# Fitting a nanobody to a Hymenobacter DUF4296 domain-containing protein

The nanobody covers a helical surface of this Hymenobacter DUF4296 domain-containing protein, where aromatic and aliphatic side chains lie among charged ones.

Target: MKNRFVLLLFLLSGIVGACQKPEDVVPPRQLVPQNKMVSLLADIHILESRVDAAALPTDSARALFRQQQQQLFKRYDVTDSSFRQSYRYYAVHGKDLDDIYKTVVDTLSKREIRLGGHPE

Starting nanobody: EVQLVESGGGLVQPGGSLRLSCAASGFTFSIADMGWFRQAPGQEREFVAWIRRNGGGTYYSDSAKGRFTISRDNAKNTVYLQMNSLKPEDTGVYFCAKNYPGLRFSIELASWGQGTQVTVSS

The two are predicted to dock like this:
């Protein structure tokens, strides 16, 4: 019992926890969880594909994409800032981001099958 | 660590051709989208060409259409830019870019190479 309270206070101090792996980054306060990130990134990819299919000039395509991406962020209860910070957090652990995108690719393949083989 | 290493730049006469290569490592190449951007001194980095993973599509700027061809070889983890009918306006540093699907317009999240200089001059 006594050692468990000391360990709990030790962990709550946070100073000793800061001696962990030098490449670790503290998660942002509004970290998007991996499963939510997978779904969001899959929808962003579908949006990109729809914008590209419209064959707009590059500046118009970018503007349409940004407008619609903001609607996706609202639907997911995610801010642009929390999305970018979460993305960069997963990117620092390159294995984690790569694993997320392997799942995104799998998710997109399943949606393609459901939608009759549309390759988007 | 993501690494992108461009090569194949150089000095070429107007109307000439160059083939740029970008060797990639540190990520699963076959699930990433790849592209080329360029930057002239005092200018913003501008889009040139983009290729989706697994041949999902290629996209070009207006200035590159019909003259440049992007391709990829997933077995070699390499993306290419074949540049034909080069003009002095094509002069600049050419950067390889890697982004995951859905992020073509989010260049602030891309991984970048160091660039290779292309100079088109008579």
């Amino acid at each position: 019992m006594k050692n468990r309270f000391v360990l709990l206070l030790f962990l709550l101090s946070g100073i000793v926890g800061a001696c962990q792996k030098p490449e670790d980054v503290v998660p942002p306060r509004q970290l998007v969880p991996q499963n939510k990130m997978v779904s969001l990134l899959a929808d962003i990819h579908i949006l990109e594909s729809r914008v590209d299919a419209a064959a707009l000039p590059t500046d118009s395509a970018r503007a349409l994409f940004r407008q619609q991406q903001q609607q996706l962020f609202k639907r997911y209860d995610v801010t642009d800032s929390s999305f970018r910070q979460s993305y960069r957090y997963y990117a620092v652990h390159g294995k984690d981001l790569d694993d997320i995108y392997k799942t995104v690719v799998d998710t997109l393949s399943k949606r393609e099958i459901r939608l009759g083989g549309h390759p988007e | 660590e993501v690494q992108l290493v461009e090569s194949g730049g150089g000095l070429v006469q107007p109307g000439g051709s160059l083939r740029l290569s970008c060797a990639a490592s540190g990520f699963t190449f076959s699930i990433a989208d790849m592209g080329w951007f360029r930057q002239a001194p005092g200018q913003e980095r501008e889009f040139v060409a983009w290729i989706r993973r697994n041949g999902g599509g290629t996209y070009y700027s207006d200035s590159a259409k019909g003259r440049f061809t992007i391709s990829r070889d997933n077995a070699k983890n390499t993306v290419y830019l074949q540049m034909n009918s080069l003009k002095p306006e094509d002069t600049g540093v050419y950067f390889c870019a890697k982004n995951y699907p859905g992020l073509r317009f989010s260049i602030e999240l891309a991984s970048w190479g160091q660039g290779t200089q292309v100079t088109v001059s008579s």

All structures and binding outcomes here are computed, not measured. Numbering is sequential along each chain, and residues belong to the nanobody unless marked as the target's. Each mutant is built from and compared with the baseline, the best design so far.

## Mutant 1

What do F27R and G102K do?

Prediction: Predicted binding is weaker. F27 only grazes target D98, while the G102 backbone hydrogen-bonds to target E48. Lysine may crowd that spot, but the mutant cannot be placed reliably.

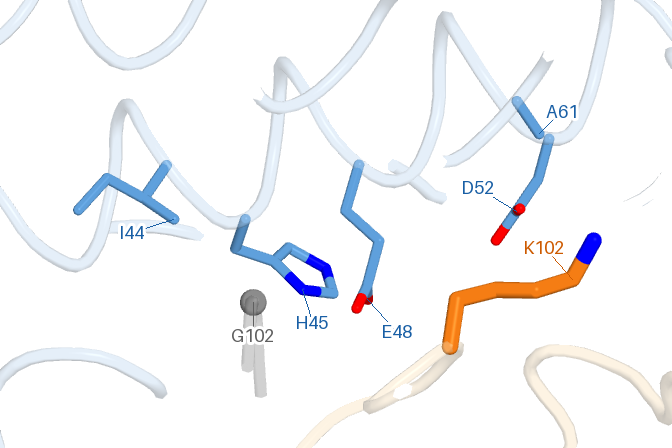
G102K overlaid on the baseline pose, old residue gray and new orange, with target H45, E48 and D52 in blue. Each close-up shows one of several predicted models, with close polar atoms joined by dashes; the description keeps to bonds found in a majority of the models.

## Mutant 2

How do R52N, Y100N, P101W and E108H fare?

Prediction: They are predicted to be very damaging. They remove R52's salt bridge to target D52 and replace Y100 and P101, which both rest against target Y101. No dependable pose emerges.

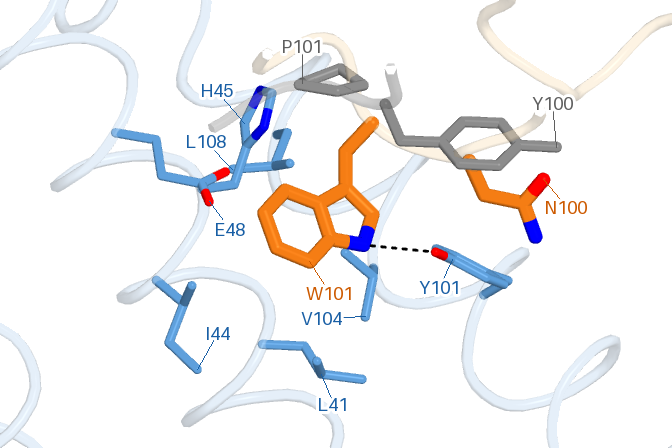
P101W and Y100N, with target H45, E48 and Y101.

## Mutant 3

What follows from G57R and L103F?

Prediction: This is expected to be a stronger binder and becomes the baseline. F103 keeps leucine's contacts with target F83 and Y87, reaches target L41 and Y101, and adds a backbone hydrogen bond to target E48. The larger ring may fill this hydrophobic patch better. R57 finds no steady partner, though neither mutation is tested alone.

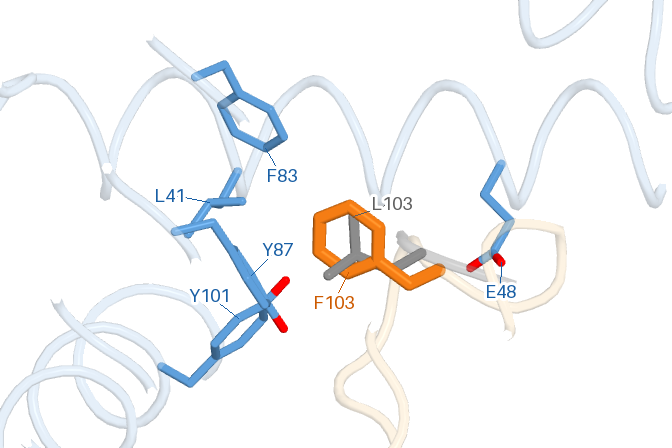
L103F, with target L41, F83, Y87 and Y101.

## Mutant 4

What about R104F and F105W?

Prediction: The pair is inferior by the score. Position 104 trades its salt bridge to target D52 for packing, and W105 leaves target A61 and R62 for target I44 and F83. R52's bridge also disappears, and a new one from R57 may not compensate.

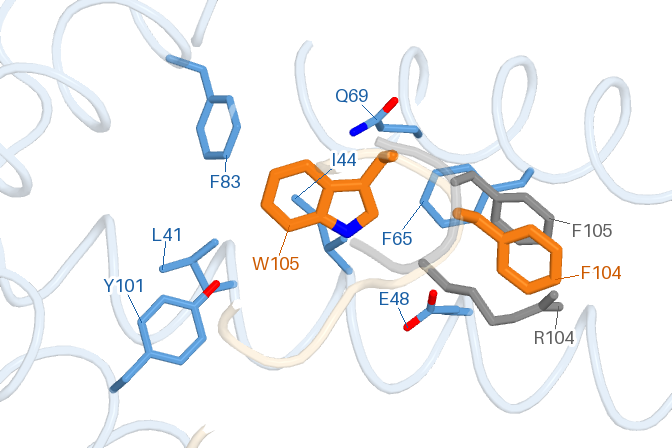
F105W and R104F, with target I44, E48, F65 and F83.

## Mutant 5

How do R53Y and G102F affect binding?

Prediction: A weaker binder is expected. Y53 still meets target V105, but position 102 loses its backbone hydrogen bond to target E48 and the nanobody shifts. The loop may need glycine's small size here.

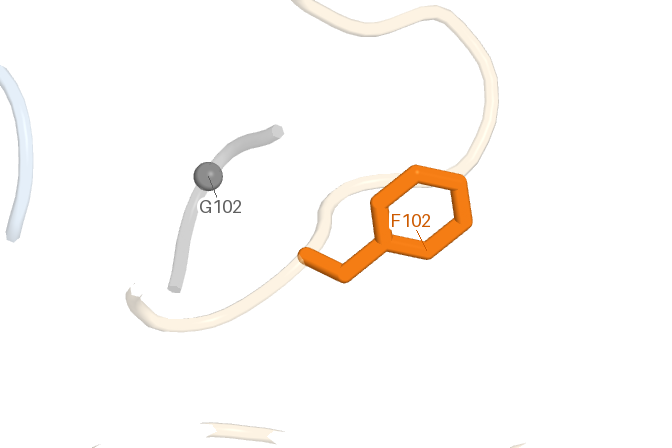
G102F, with the baseline overlaid on the new pose.

## Mutant 6

What happens with F103M and F105H?

Prediction: They are predicted to be tolerated, with no clear gain, so the baseline stays. M103 retains target F83 and Y87, and H105 retains target A61, R62 and F65. That packing may suffice despite other lost contacts.

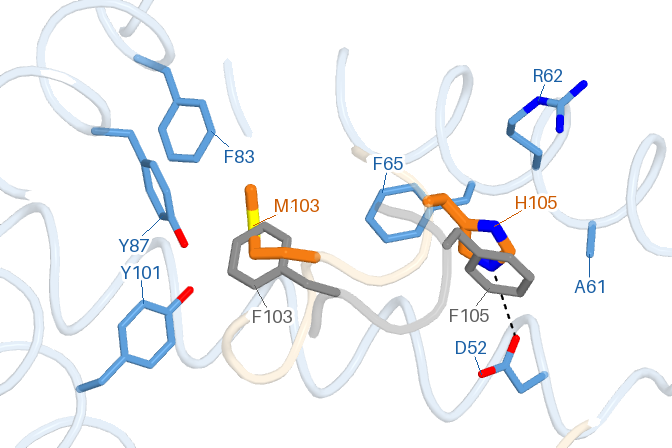
F105H and F103M, with target R62, F65, F83 and Y87.

## Mutant 7

Where do R104N and L109I lead?

Prediction: Predicted binding is much weaker. The short, neutral N104 touches target F65 but loses arginine's bonds to target E48 and D52, while I109 leaves target Y87. The pose shifts, separating T28 from target D98.

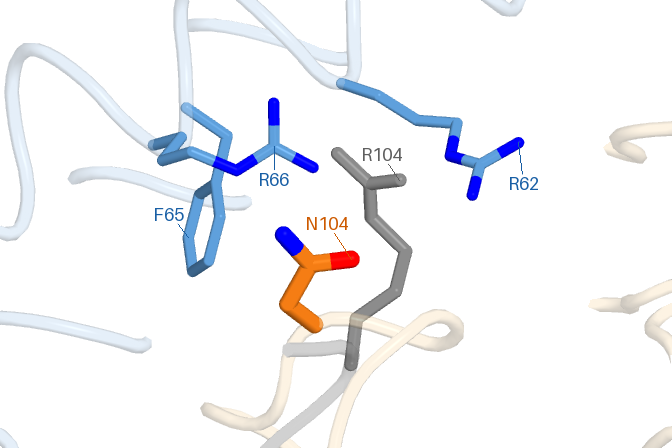
R104N, with target R62, F65 and R66.

## Mutant 8

What comes of T28H, I31H, Y100L and P101M?

Prediction: The mutant is far inferior by the score. The original residues pack around target Y101 and K102, with T28 and Y100 hydrogen-bonding to target D98. Without a trustworthy pose, the cause stays unresolved.

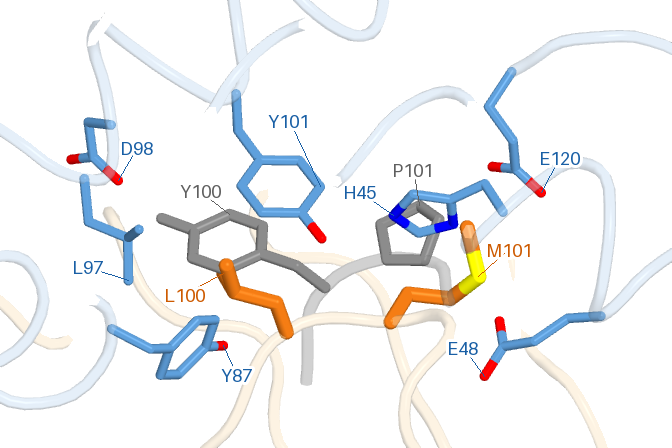
P101M and Y100L, with target L97, D98 and Y101.

## Mutant 9

How do R104F, F105W, S106G and L109F combine?

Prediction: They are predicted to be advantageous, and all four are kept. In a shifted pose, F104 lies against target E48, A61, R62 and F65, and W105 against target T58 and R62. F109 spans target R84, Y87 and R88.

Only S106G and L109F distinguish this from mutant 4, so together they reverse its outcome. Glycine may let the loop settle while phenylalanine covers more surface.

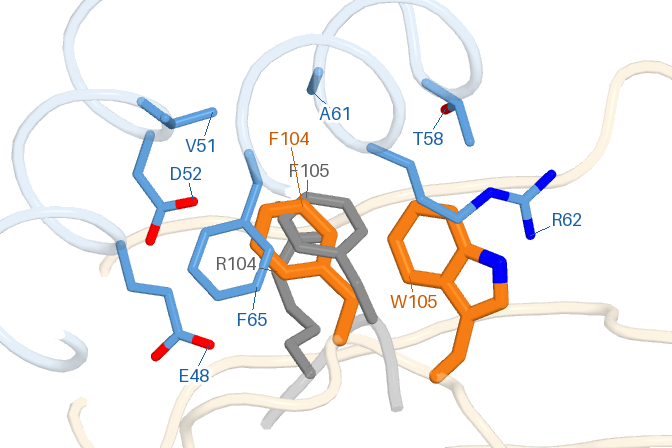
F105W and R104F, with target E48, T58, R62 and F65.

## Mutant 10

What do R52Y, R53A, Y59N and G102S change?

Prediction: A much weaker binder is expected. The three CDR2 positions disengage, losing salt bridges to target E48 and D52 and hydrogen bonds to target H45 and D52. S102 also lacks glycine's backbone bonds. The acidic patch probably misses these partners.

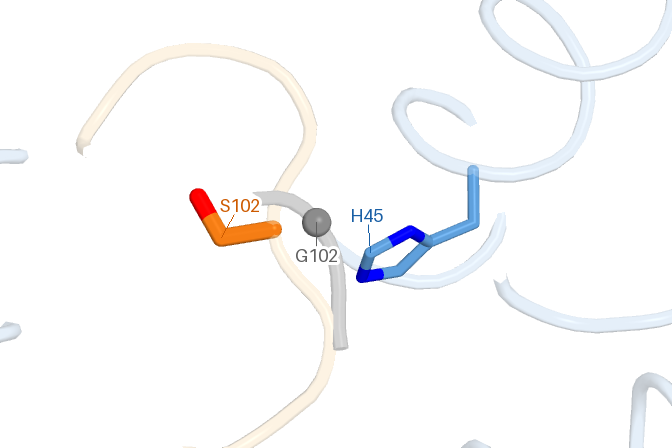
G102S, with target H45.

## Mutant 11

How do R53H and F104I perform?

Prediction: By the score, they are far inferior. H53 touches target H45 without arginine's hydrogen bond, and I104 makes no lasting contact as the pose moves. A branched chain may substitute poorly for the flat ring.

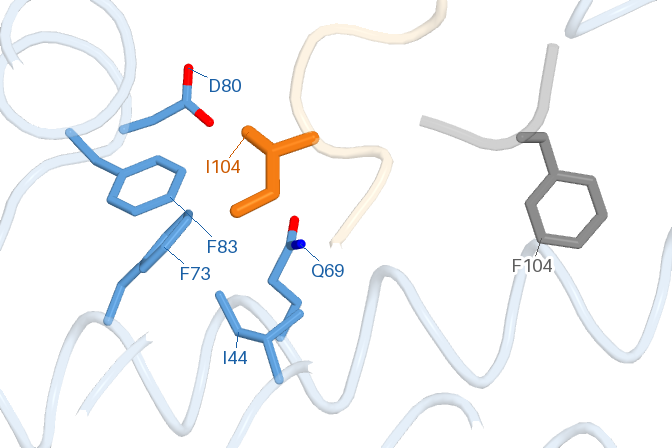
F104I, with target I44, Q69, F73 and F83.

## Mutant 12

What about Y59I, Y100W, F104L and F109Y?

Prediction: Predicted binding is far weaker. Four aromatic interface residues change, including tyrosines that hydrogen-bond to target D52 and D98. The new pose is too uncertain to show which loss matters.

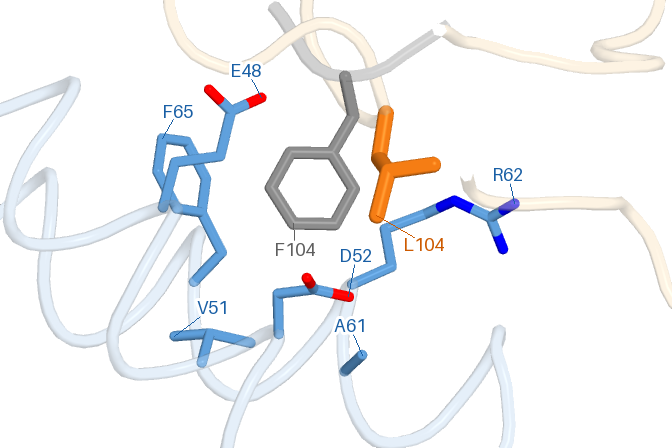
F104L, with target E48, A61, R62 and F65.

## Mutant 13

What results from D33N, N99I, Y100I and F103M?

Prediction: The set is predicted to be severely damaging. N33 replaces a like-charge approach to target E48 with a hydrogen bond. However, I100 leaves target D98 and Y101, and M103 disengages in the shifted pose, losses that probably outweigh the relief.

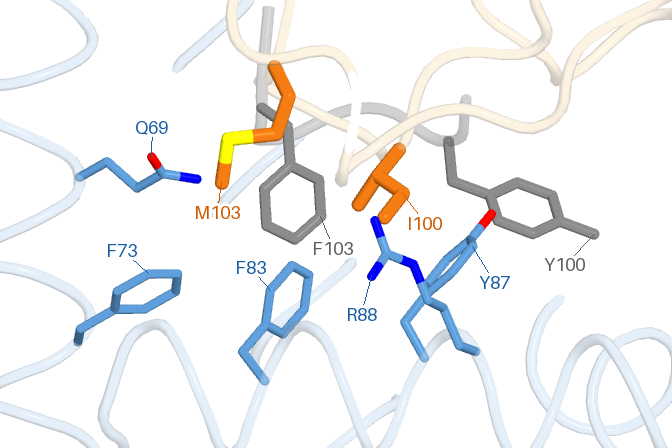
Y100I and F103M, with target F73, F83 and Y87.

## Mutant 14

What effect do F104W and G106P have?

Prediction: This is expected to be a far weaker binder. W104 reaches more residues, adding target V51 and T58, but the nanobody moves and Y59 stops packing against target D52 and T58. Tryptophan's bulk or proline's rigidity may distort the loop.

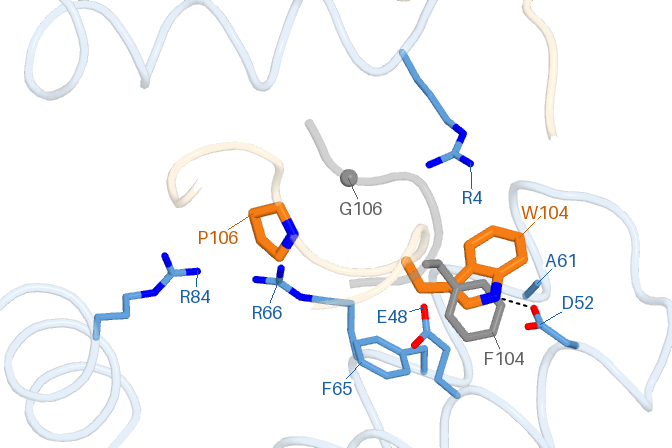
F104W and G106P, with target E48, A61 and F65.

## Mutant 15

How do F27Y, R57W, Y100F and F103L compare?

Prediction: They are far inferior by the score, and yield no reliable pose. R57's hydrogen bonds to the target backbone at D52 and L56 may be missed. So may Y100's hydroxyl, a suitable donor for target D98.

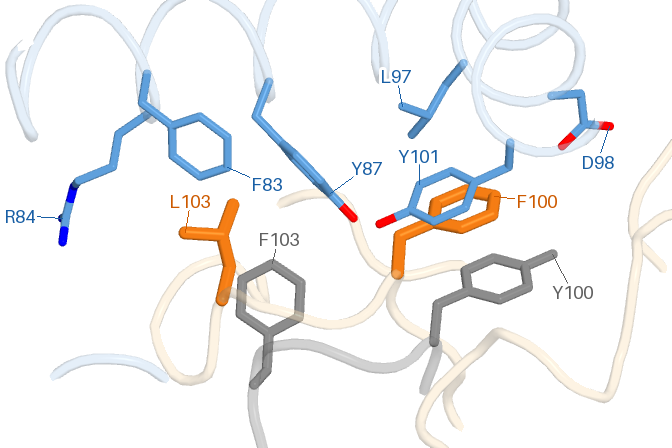
Y100F and F103L, with target F83, Y87, D98 and Y101.

## Mutant 16

What do Y100V and W105F bring?

Prediction: Much weaker binding is predicted. F105 keeps target T58 and R62, but V100 moves to target Y87, and both it and T28 lose target D98. This suggests, without isolating it, that Y100 holds the pose.

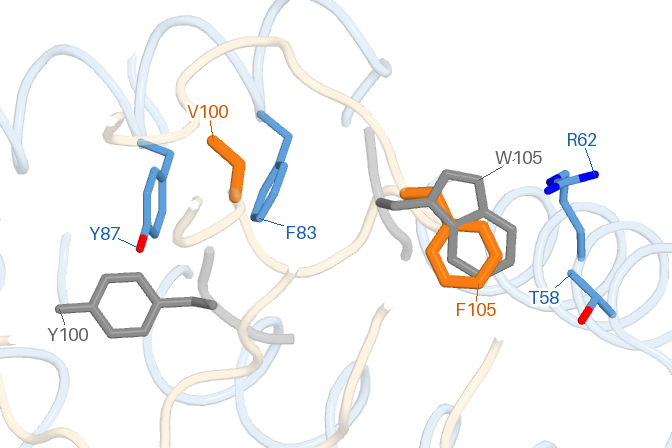
Y100V and W105F, with target T58, R62 and Y87.

## Mutant 17

What happens after F103L and F109Q?

Prediction: They are predicted to be highly damaging. L103 leaves target F83 and Y87 for target R84, polar Q109 finds no steady partner, and T28 loses its hydrogen bonds. Reduced hydrophobic packing is a plausible cause.

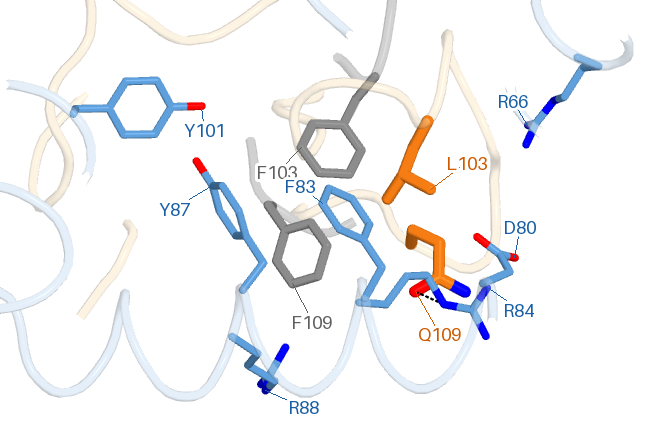
F103L and F109Q, with target F83, R84 and Y87.

## Mutant 18

How do G56D and P101A fare?

Prediction: The mutant is superior by the score, and both mutations are kept. D56 has no steady contact, and A101 only brushes target H45 and Y101, where proline packed, so their own contacts do not explain the gain.

Removing proline may free the loop. In the shifted pose, R57 forms a salt bridge with target D52 and the F103 backbone bonds to target E48 and R62. D33 no longer sits near target E48, though R52 loses its bridge there.

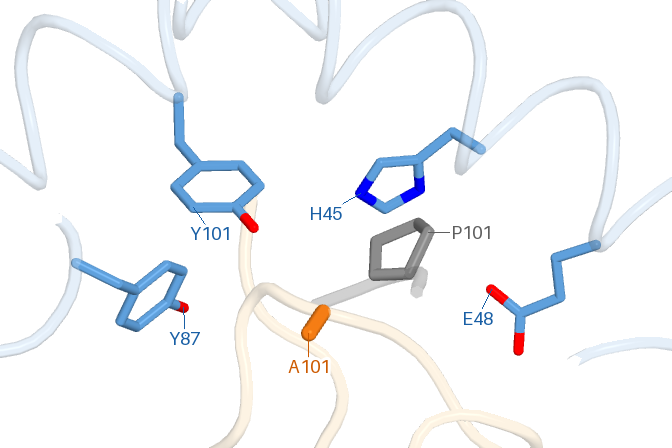
P101A, with target H45, E48, Y87 and Y101.

## Which design ranks highest?

Mutant 18 is expected to be a far stronger binder than the start, with a confidently modelled interface. It carries G56D, G57R, P101A, L103F, R104F, F105W, S106G and L109F.

Final nanobody: EVQLVESGGGLVQPGGSLRLSCAASGFTFSIADMGWFRQAPGQEREFVAWIRRNGDRTYYSDSAKGRFTISRDNAKNTVYLQMNSLKPEDTGVYFCAKNYAGFFWGIEFASWGQGTQVTVSS

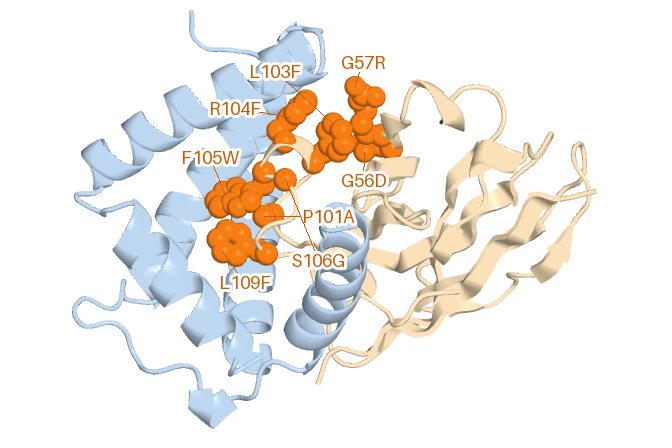
The final complex, target pale blue and nanobody pale orange, with changed side chains as orange spheres.

## What does this target want?

The predictions favor an aromatic CDR3. In the final pose, F103 meets target T58 and R62, F104 covers target V51, A61 and F65, W105 reaches target L41, I44 and F83, and F109 rests on target R84 and Y87. Methionine at 103 with histidine at 105 is tolerated in an earlier design.

Polar anchors complete the site: Y100 and T28 for target D98, R57 and Y59 for target D52, and the CDR3 backbone for target E48.

The predictions disfavor replacing Y100, enlarging G102, or exchanging F104 for aliphatic residues or tryptophan, although each such change comes with others. They also favor judging loop mutations together, since the same pair can lose alone and win with different neighbors.